The starting design is a 121-residue nanobody that lies against a winged helix-turn-helix domain-containing protein from Xanthomonadaceae, using CDR2, CDR3 and part of its framework.

Target: MPRKHQTEKLLTALRQRPMTAAEIWRELSIARASARVYDLRAAGYDIRSQEITVRNQDGEPCRVARYSLGSAQQSLIPSHPGRGVITQ

Starting nanobody: QVQLVESGGGLVQAGGSLRLSCAASGYISSDYIMGWFRQAPGKEREGVAAMFLSINLILYADSVKGRFTISRDKGKNTVYLQMDSLKPEDTATYYCAAIRDGVYDDGEDQWGQGTQVTVSS

The two are predicted to dock like this:
């Protein structure tokens, strides 16, 4: 998948909700989440990072990045109507 | 540079099993993500399983969770994908990948040439 296509795919997804590096890999098939985030930042998007704790396969805590688009650039349209999705 | 060679693909009936191997040449440091991707004709390449070496985290696509297992033999410098309960929709070319997390130059990603898995009904 071309780099430009991956960047567009990631931006589209982040307009809907925050995503961890793990979710980006699993749901978007993007192997280089941090690199695509760098590309979006270089293009002027306000991509924020937060470390969160998950457990690995040994049950040990580990830290993964969670990426979000700044609220001024994020879509406010619910991802699934009628399911109590937040608005605003 | 790391070079990757996949093996273990083939033709198998639905419900059967295959084990894919990905032999790596060269050093695999802990900042690598080792993983399997697949691509069926007319479809985009999709992630199947990954091992984030630095944090010992393993991920699976929802479509294969519970049926596929990724593992690593550090002594043989080899990553495996055990595929059980195979379905016709698992038919694809499977690619091994070694990706250094935190490096922004995509040219340092290493991909194997791919191995065909065909699951007949």
């Amino acid at each position: 998948m071309p780099r430009k296509h991956q960047t567009e795919k990631l931006l589209t997804a982040l307009r809907q909700r925050p995503m961890t590096a793990a979710e980006i890999w699993r749901e978007l098939s993007i192997a280089r989440a941090s690199a695509r985030v760098y590309d979006l930042r270089a293009a002027g998007y306000d991509i924020r990072s937060q470390e969160i704790t998950v457990r690995n396969q040994d049950g040990e805590p580990c830290r993964v990045a969670r990426y979000s688009l700044g609220s001024a650039q994020q879509s406010l349209i619910p991802s699934h109507p009628g399911r109590g999705v937040i608005t605003q | 540079q790391v070079q990757l060679v996949e093996s273990g693909g083939g033709l198998v009936q639905a419900g059967g099993s295959l084990r894919l191997s990905c032999a790596a040449s060269g050093y695999i440091s802990s900042d690598y993500i080792m993983g399997w991707f697949r691509q069926a004709p007319g479809k985009e390449r999709e992630g199947v399983a990954a091992m984030f070496l630095s944090i010992n985290l393993i991920l699976y696509a929802d479509s294969v969770k519970g049926r596929f297992t990724i593992s690593r033999d550090k002594g043989k410098n080899t990553v495996y994908l055990q595929m059980d309960s195979l379905k016709p929709e698992d038919t694809a070319t499977y690619y091994c990948a070694a990706i250094r997390d935190g490096v922004y130059d995509d040219g340092e990603d290493q991909w194997g040439q791919g191995t065909q898995v065909t699951v007949s009904s």

Numbering is sequential along each chain rather than by an antibody scheme, and residues are the nanobody's unless marked as the target's. All structures and binding changes here are computed, not measured.

F37, A50 and L59 gather around target W25, while framework E44 pairs with target K9. In CDR2, I55, N56 and I58 meet the target's stretch from N56 to C62. The acidic CDR3 wraps around target R32 and reaches target Y38.

The first design is I99V+D106Q, both in CDR3. I99 packs against target A31 and R32, and D106 forms salt bridges with target R32 and R36. Set against the start, its predicted affinity comes out ahead. V99 keeps the packing, while Q106 gives up the salt bridges and hydrogen-bonds to target R3 through its backbone. In CDR2, F52 now touches target A21, and N56 and L57 gain contacts with target N56. A better overall fit may outweigh the lost charge pairing. Both mutations carry forward in the best design so far.

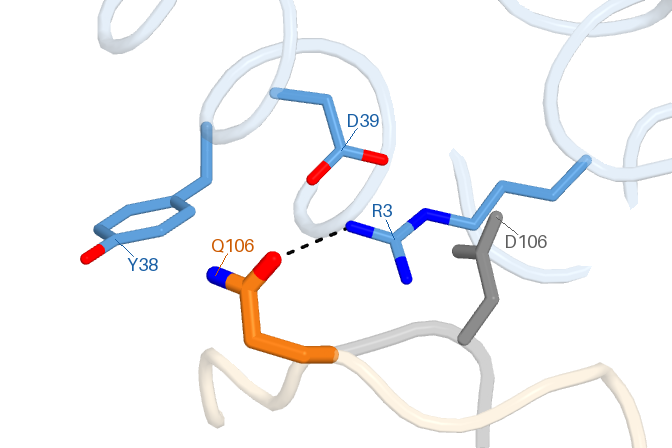
D106Q near target R3, Y38 and D39, with the old binder laid onto the new pose; old side chains are gray, new ones orange and target residues blue. Throughout, dashed lines are the polar contacts of just the one model drawn; the text counts only contacts that most of the models share.

Next is S29F+Q106D. S29, in CDR1, has no lasting target contact, and Q106 has its backbone bond to target R3. This variant shows poorer predicted binding. F29 finds no partner, and the restored aspartate only grazes target R3 without recovering its salt bridges. L59 also leaves target W25, and framework D62 loses a salt bridge with target R26, which may explain the decline.

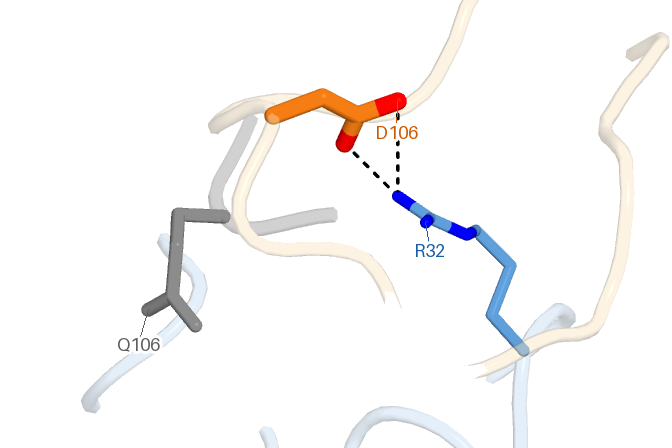
Q106D and target R32, with the old binder laid onto the new pose.

G102S+D105S replaces a glycine whose backbone bonds to target S34 and an aspartate that pairs with target R32. In the modelled complex, it binds about as favorably as the best design so far. S102 hardly reaches target S34, but S105 holds target R32 through its backbone. Y104 leaves target Y38 while F52 gains target W25, so losses and gains may cancel. Neither mutation is kept.

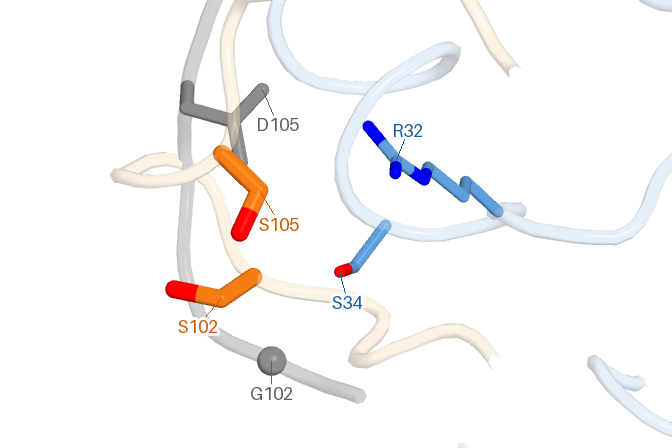
D105S and G102S with target R32 and S34.

In I58H+Q106W, the isoleucine being replaced packs on target Q57 and bonds to it through the backbone, while Q106 contacts target R3. Versus the best design so far, this is predicted to be a much weaker binder. W106 keeps the backbone bond but adds nothing for its bulk. H58 retains only the packing, and N56 and L57 lose contacts with target N56, suggesting that CDR2 sits less well.

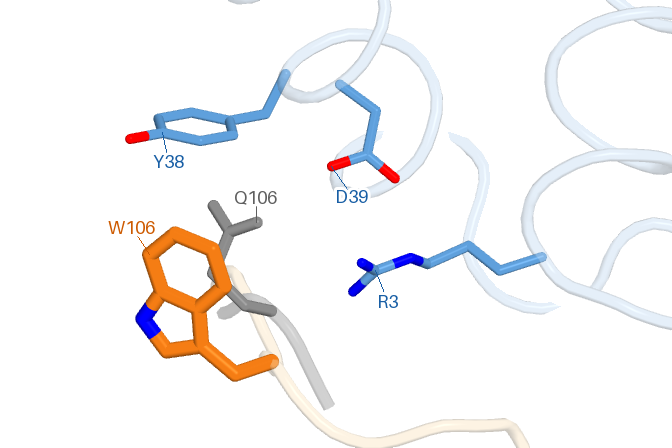
Q106W near target R3, Y38 and D39.

Q106S+D109Q changes that same glutamine along with D109, which hydrogen-bonds to target Q6 and forms a salt bridge with target R32. Its computed affinity comes out far behind. S106 has no stable contact, and Q109 merely brushes target R32. D101 gains contacts along target R32 to S34, but F52 leaves target A21 and N56 loses its backbone bonds to target N56 and Q57. The cost could lie in either loop.

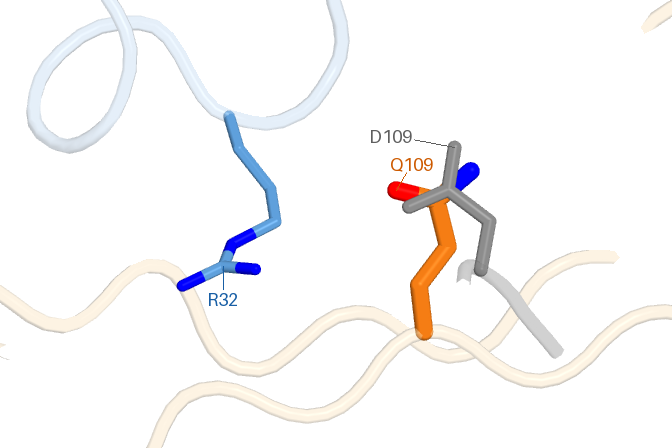
D109Q and target R32, with the old binder laid onto the new pose.

I33T+Q106L alters a CDR1 residue at the fringe of target W25 and A31, plus the glutamine beside target R3. The variant shows much poorer binding in the model. T33 packs on target W25, and L106 keeps the backbone bond. D62 loses its salt bridge with target R26, but the contacts hardly explain so large a drop.

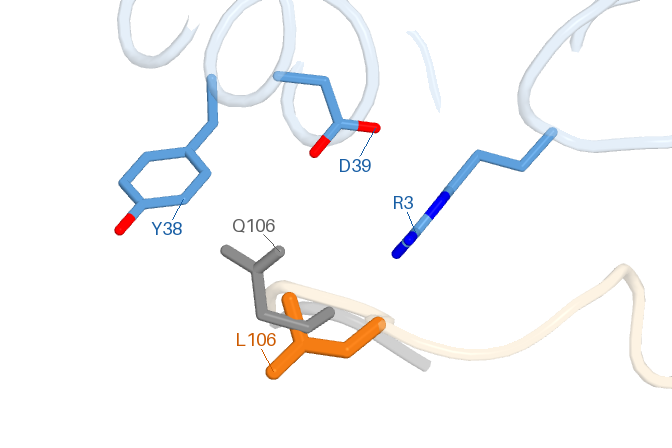
Q106L near target R3, Y38 and D39.

With V99L+E108Q, the changes fall on the valine against target A31 and R32 and a glutamate lightly touching target R3 and R32. The design is predicted to bind far less favorably than the best so far, and the model cannot place it reliably. Leucine may fit poorly where β-branched residues sat, or the acid may matter beside those arginines; without a pose, both are guesses.

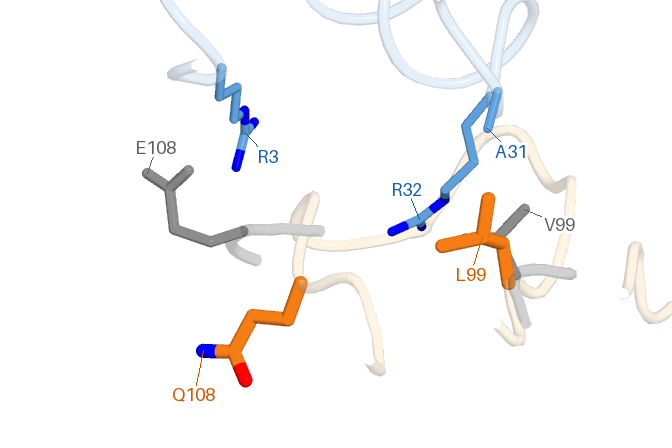
V99L and E108Q with target R3, A31 and R32.

F52M+N56H moves to CDR2. F52 packs on target A21, while N56 bonds to target N56 and Q57 through its backbone and also hydrogen-bonds to target D58. This is expected to be a much weaker binder than the best design so far. H56 still bonds to target Q57 and D58 but lets go of target N56, and M52 has no settled contact. L57 and L59 lose packing too. The flat ring and compact amide probably seat this loop better.

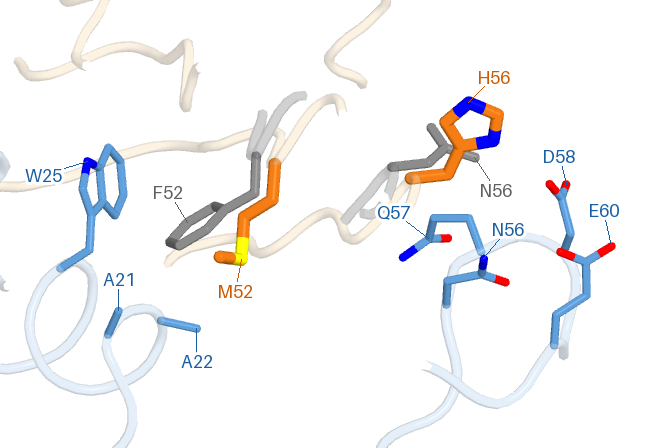
N56H and F52M with target A21, W25, N56, Q57 and D58.

F52L+I55L puts leucines in place of the ring on target A21 and the isoleucine on target C62. Predicted affinity falls far behind. L55 keeps the packing and adds a backbone bond to target N56, but L52 only skims target A22 and V64. The nanobody's N56 loses its backbone bonds to the target. Hydrophobicity alone seems insufficient here, and shape probably counts.

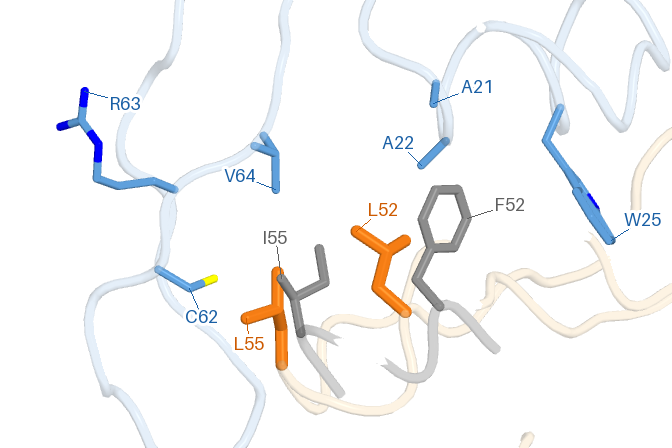
I55L and F52L with target A21, A22, W25, C62 and V64.

A50V+G107V enlarges two small residues, A50 against target W25 and G107, whose backbone bonds to target R32. The computed result is much poorer binding. V50 still packs on the tryptophan, but V107 loses the bond, and both N56 and I58 lose their backbone bonds to the target. Extra bulk at 50 might displace CDR2, though the two mutations cannot be separated.

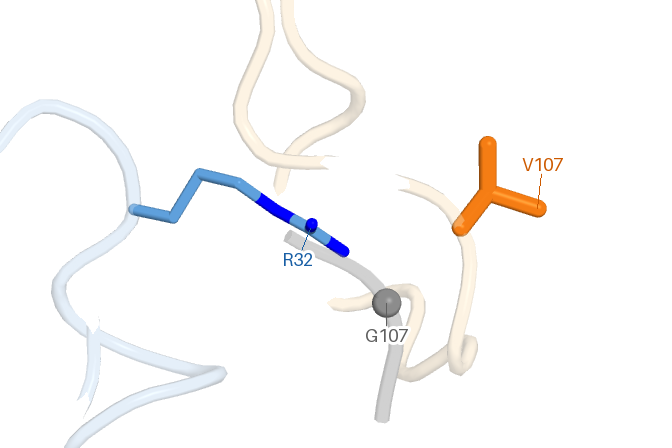
G107V and target R32.

In D101N+Y104L, the aspartate starts in slight contact with target S34, and the tyrosine lies against target A35 and Y38. The modelled variant binds far less favorably than the best design so far. N101 makes no lasting contact, L104 keeps only target Y38, and N56 again loses its backbone bonds. Leucine may cover this helix less well than a broad ring, and the lost charge could contribute.

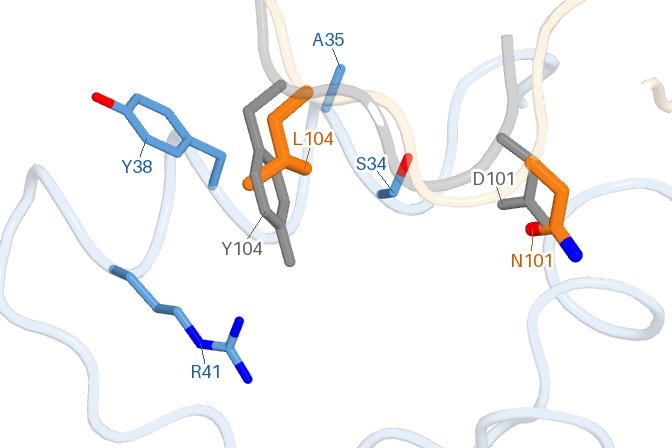
Y104L and D101N with target S34, A35 and Y38.

Y104F+D109H takes the hydroxyl off that tyrosine and replaces the aspartate contacting target Q6 and R32. It is predicted to be much the weaker binder, and no trustworthy pose emerges. The hydroxyl may matter, or histidine may sit badly near the arginine, but there are no contacts to judge by.

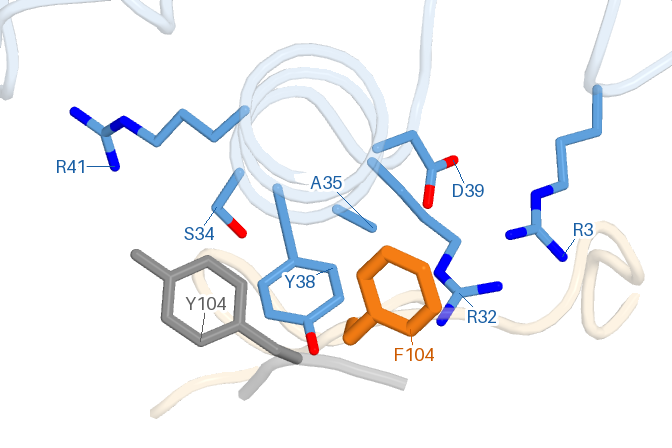
Y104F near target S34, A35 and Y38, with the variant laid onto the earlier design's pose.

I58V+G107R shortens the isoleucine on target Q57 and replaces the glycine bonded to target R32. Its modelled affinity comes out far behind the best design so far. V58 keeps its packing without the backbone bond, and R107 scarcely touches target R32. N56 loses its backbone bonds and D62 its salt bridge. An added positive charge plausibly suits this arginine-rich surface poorly, although the CDR2 losses could matter as much.

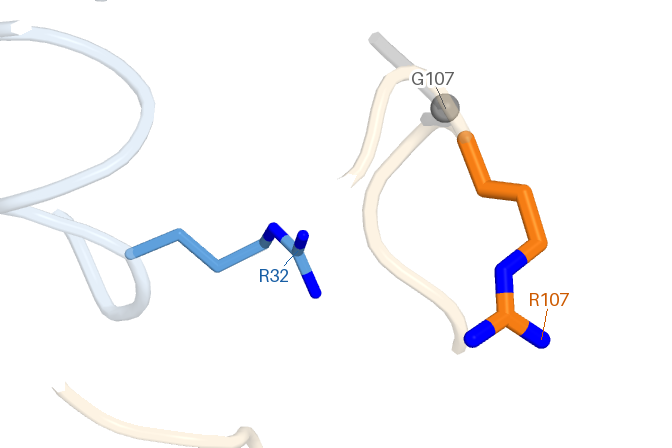
G107R and target R32.

F52H+G107T changes the phenylalanine on target A21 and, again, the glycine at target R32. Predicted binding is much poorer, and the model settles on no dependable arrangement. A more polar ring may be a poor match for the nonpolar patch around target A21, but this design alone cannot separate that from the threonine's effect.

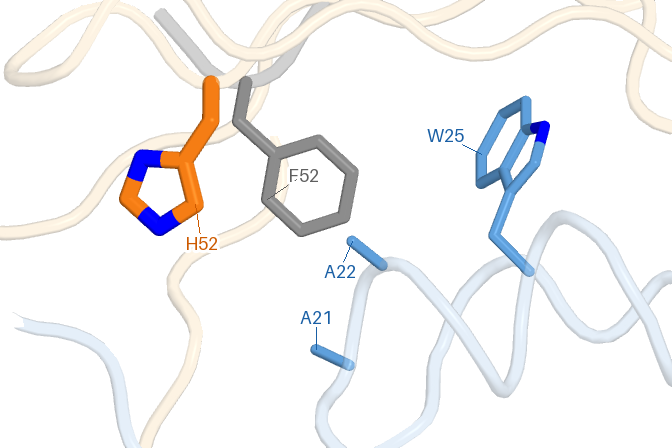
F52H near target A21, A22 and W25.

G107T+D109G pairs the same threonine with removal of the side chain contacting target Q6 and R32. In the computed complex, this variant binds more favorably than the best design so far. Neither new residue keeps a steady target contact. D105 trades its salt bridge with target R32 for a backbone bond, R100 also bonds to that arginine through its backbone, and Q106 releases target R3. F52 gains packing on target W25. Glycine may let CDR3 settle differently. Threonine is tolerated in this setting, which casts suspicion on F52H in the previous design. Both mutations carry forward.

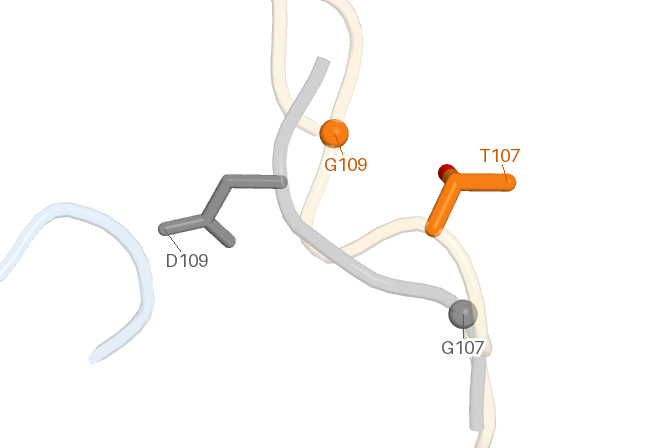
D109G and G107T, with the old binder laid onto the new pose and no target residue close enough to draw.

On that background comes G102L+Y104F, where G102 just reaches target S34 and Y104 packs on target Y38. Versus the best design so far, it is expected to bind much more weakly, and it cannot be placed with confidence. Leucine may crowd the loop. Both designs containing Y104F lack a reliable pose, which hints at a role for the hydroxyl without isolating it.

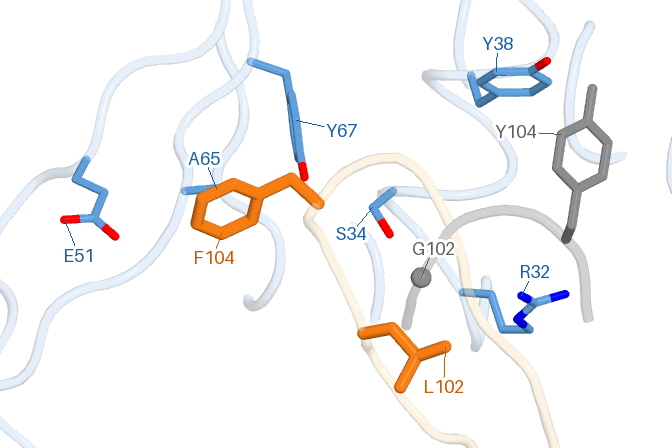
Y104F and G102L near target R32, S34 and Y38, with the variant laid onto the earlier design's pose.

D105S+G109D replaces the aspartate whose backbone bonds to target R32 and restores an acid where G109 has no stable contact. Predicted affinity ends up far behind. D109 regains its salt bridge with target R32, and the S105 backbone bonds to target R3 instead. However, F52 leaves target W25 and N56 loses its backbone bonds. A salt bridge here apparently does not make up for a poorer fit elsewhere.

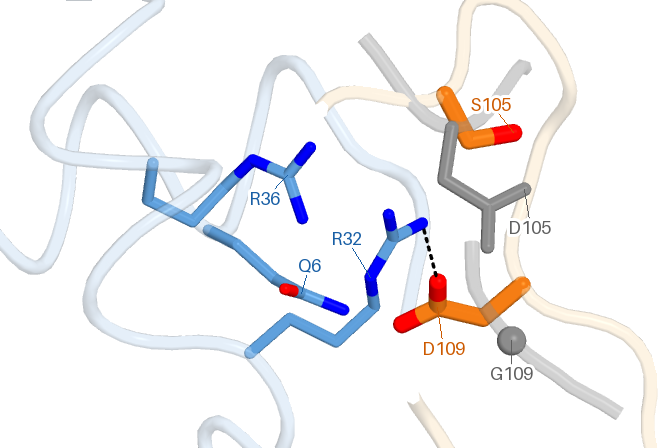
G109D and D105S with target Q6, R32 and R36, the old binder laid onto the new pose.

I55Y+V99Y puts tyrosines where I55 packs on target C62 and V99 on target A31 and R32. The variant shows much poorer computed binding. Both rings keep the old contacts and add more: Y55 reaches target N56 and V64, and Y99 hydrogen-bonds to target W25. Yet F52 loses that tryptophan and N56 its backbone bonds, so the larger side chains may push their neighbors out of place.

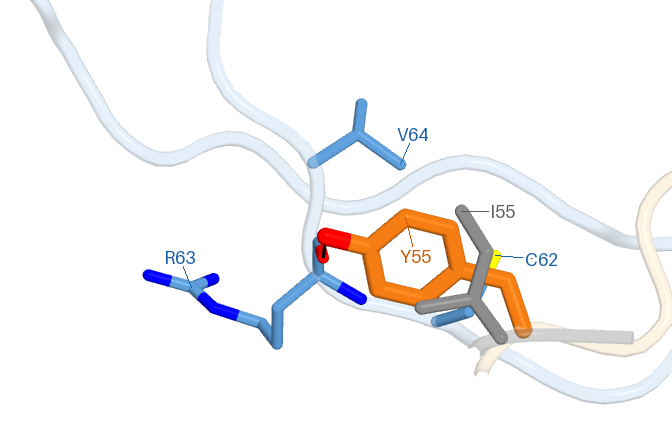
I55Y with target C62, R63 and V64.

The best design overall is I99V+D106Q+G107T+D109G, predicted to bind far better than the start, with a confidently modelled interface.

Final nanobody: QVQLVESGGGLVQAGGSLRLSCAASGYISSDYIMGWFRQAPGKEREGVAAMFLSINLILYADSVKGRFTISRDKGKNTVYLQMDSLKPEDTATYYCAAVRDGVYDQTEGQWGQGTQVTVSS

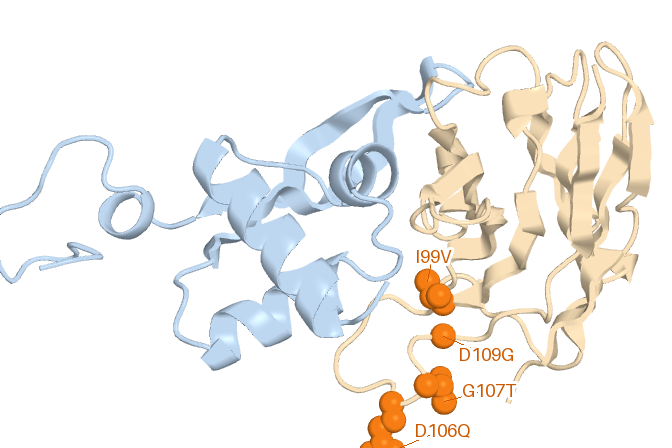
The final complex, with the target pale blue, the binder pale orange and side chains that differ from the start as orange spheres.

The predictions favor a nonpolar cradle for target W25, built from F37, a small A50, an aromatic F52 and L59, with E44 and D62 pairing with target K9 and R26. They also favor keeping I55, N56, L57 and I58 against the target's N56 to C62 stretch. Loss of the nanobody's N56 backbone bonds accompanies many of the weaker designs.

In CDR3, the model prefers a compact V99 against target A31 and R32, tyrosine at 104 on target Y38, and backbone bonds from R100 and D105 to target R32. Acids seem useful where well placed: in the final design, D101 bonds to target A33 and S34, and E108 forms salt bridges with target R3, R32 and R36. Positions 106, 107 and 109 do best as glutamine, threonine and glycine, with no steady contact of their own.

The predictions argue against extra bulk at 50, 55 and 99, replacing F52 or Y104, a positive charge at 107, and gaining a salt bridge at the expense of CDR2's fit. Because every design changes two residues, these preferences are firmer for the combinations than for any single mutation.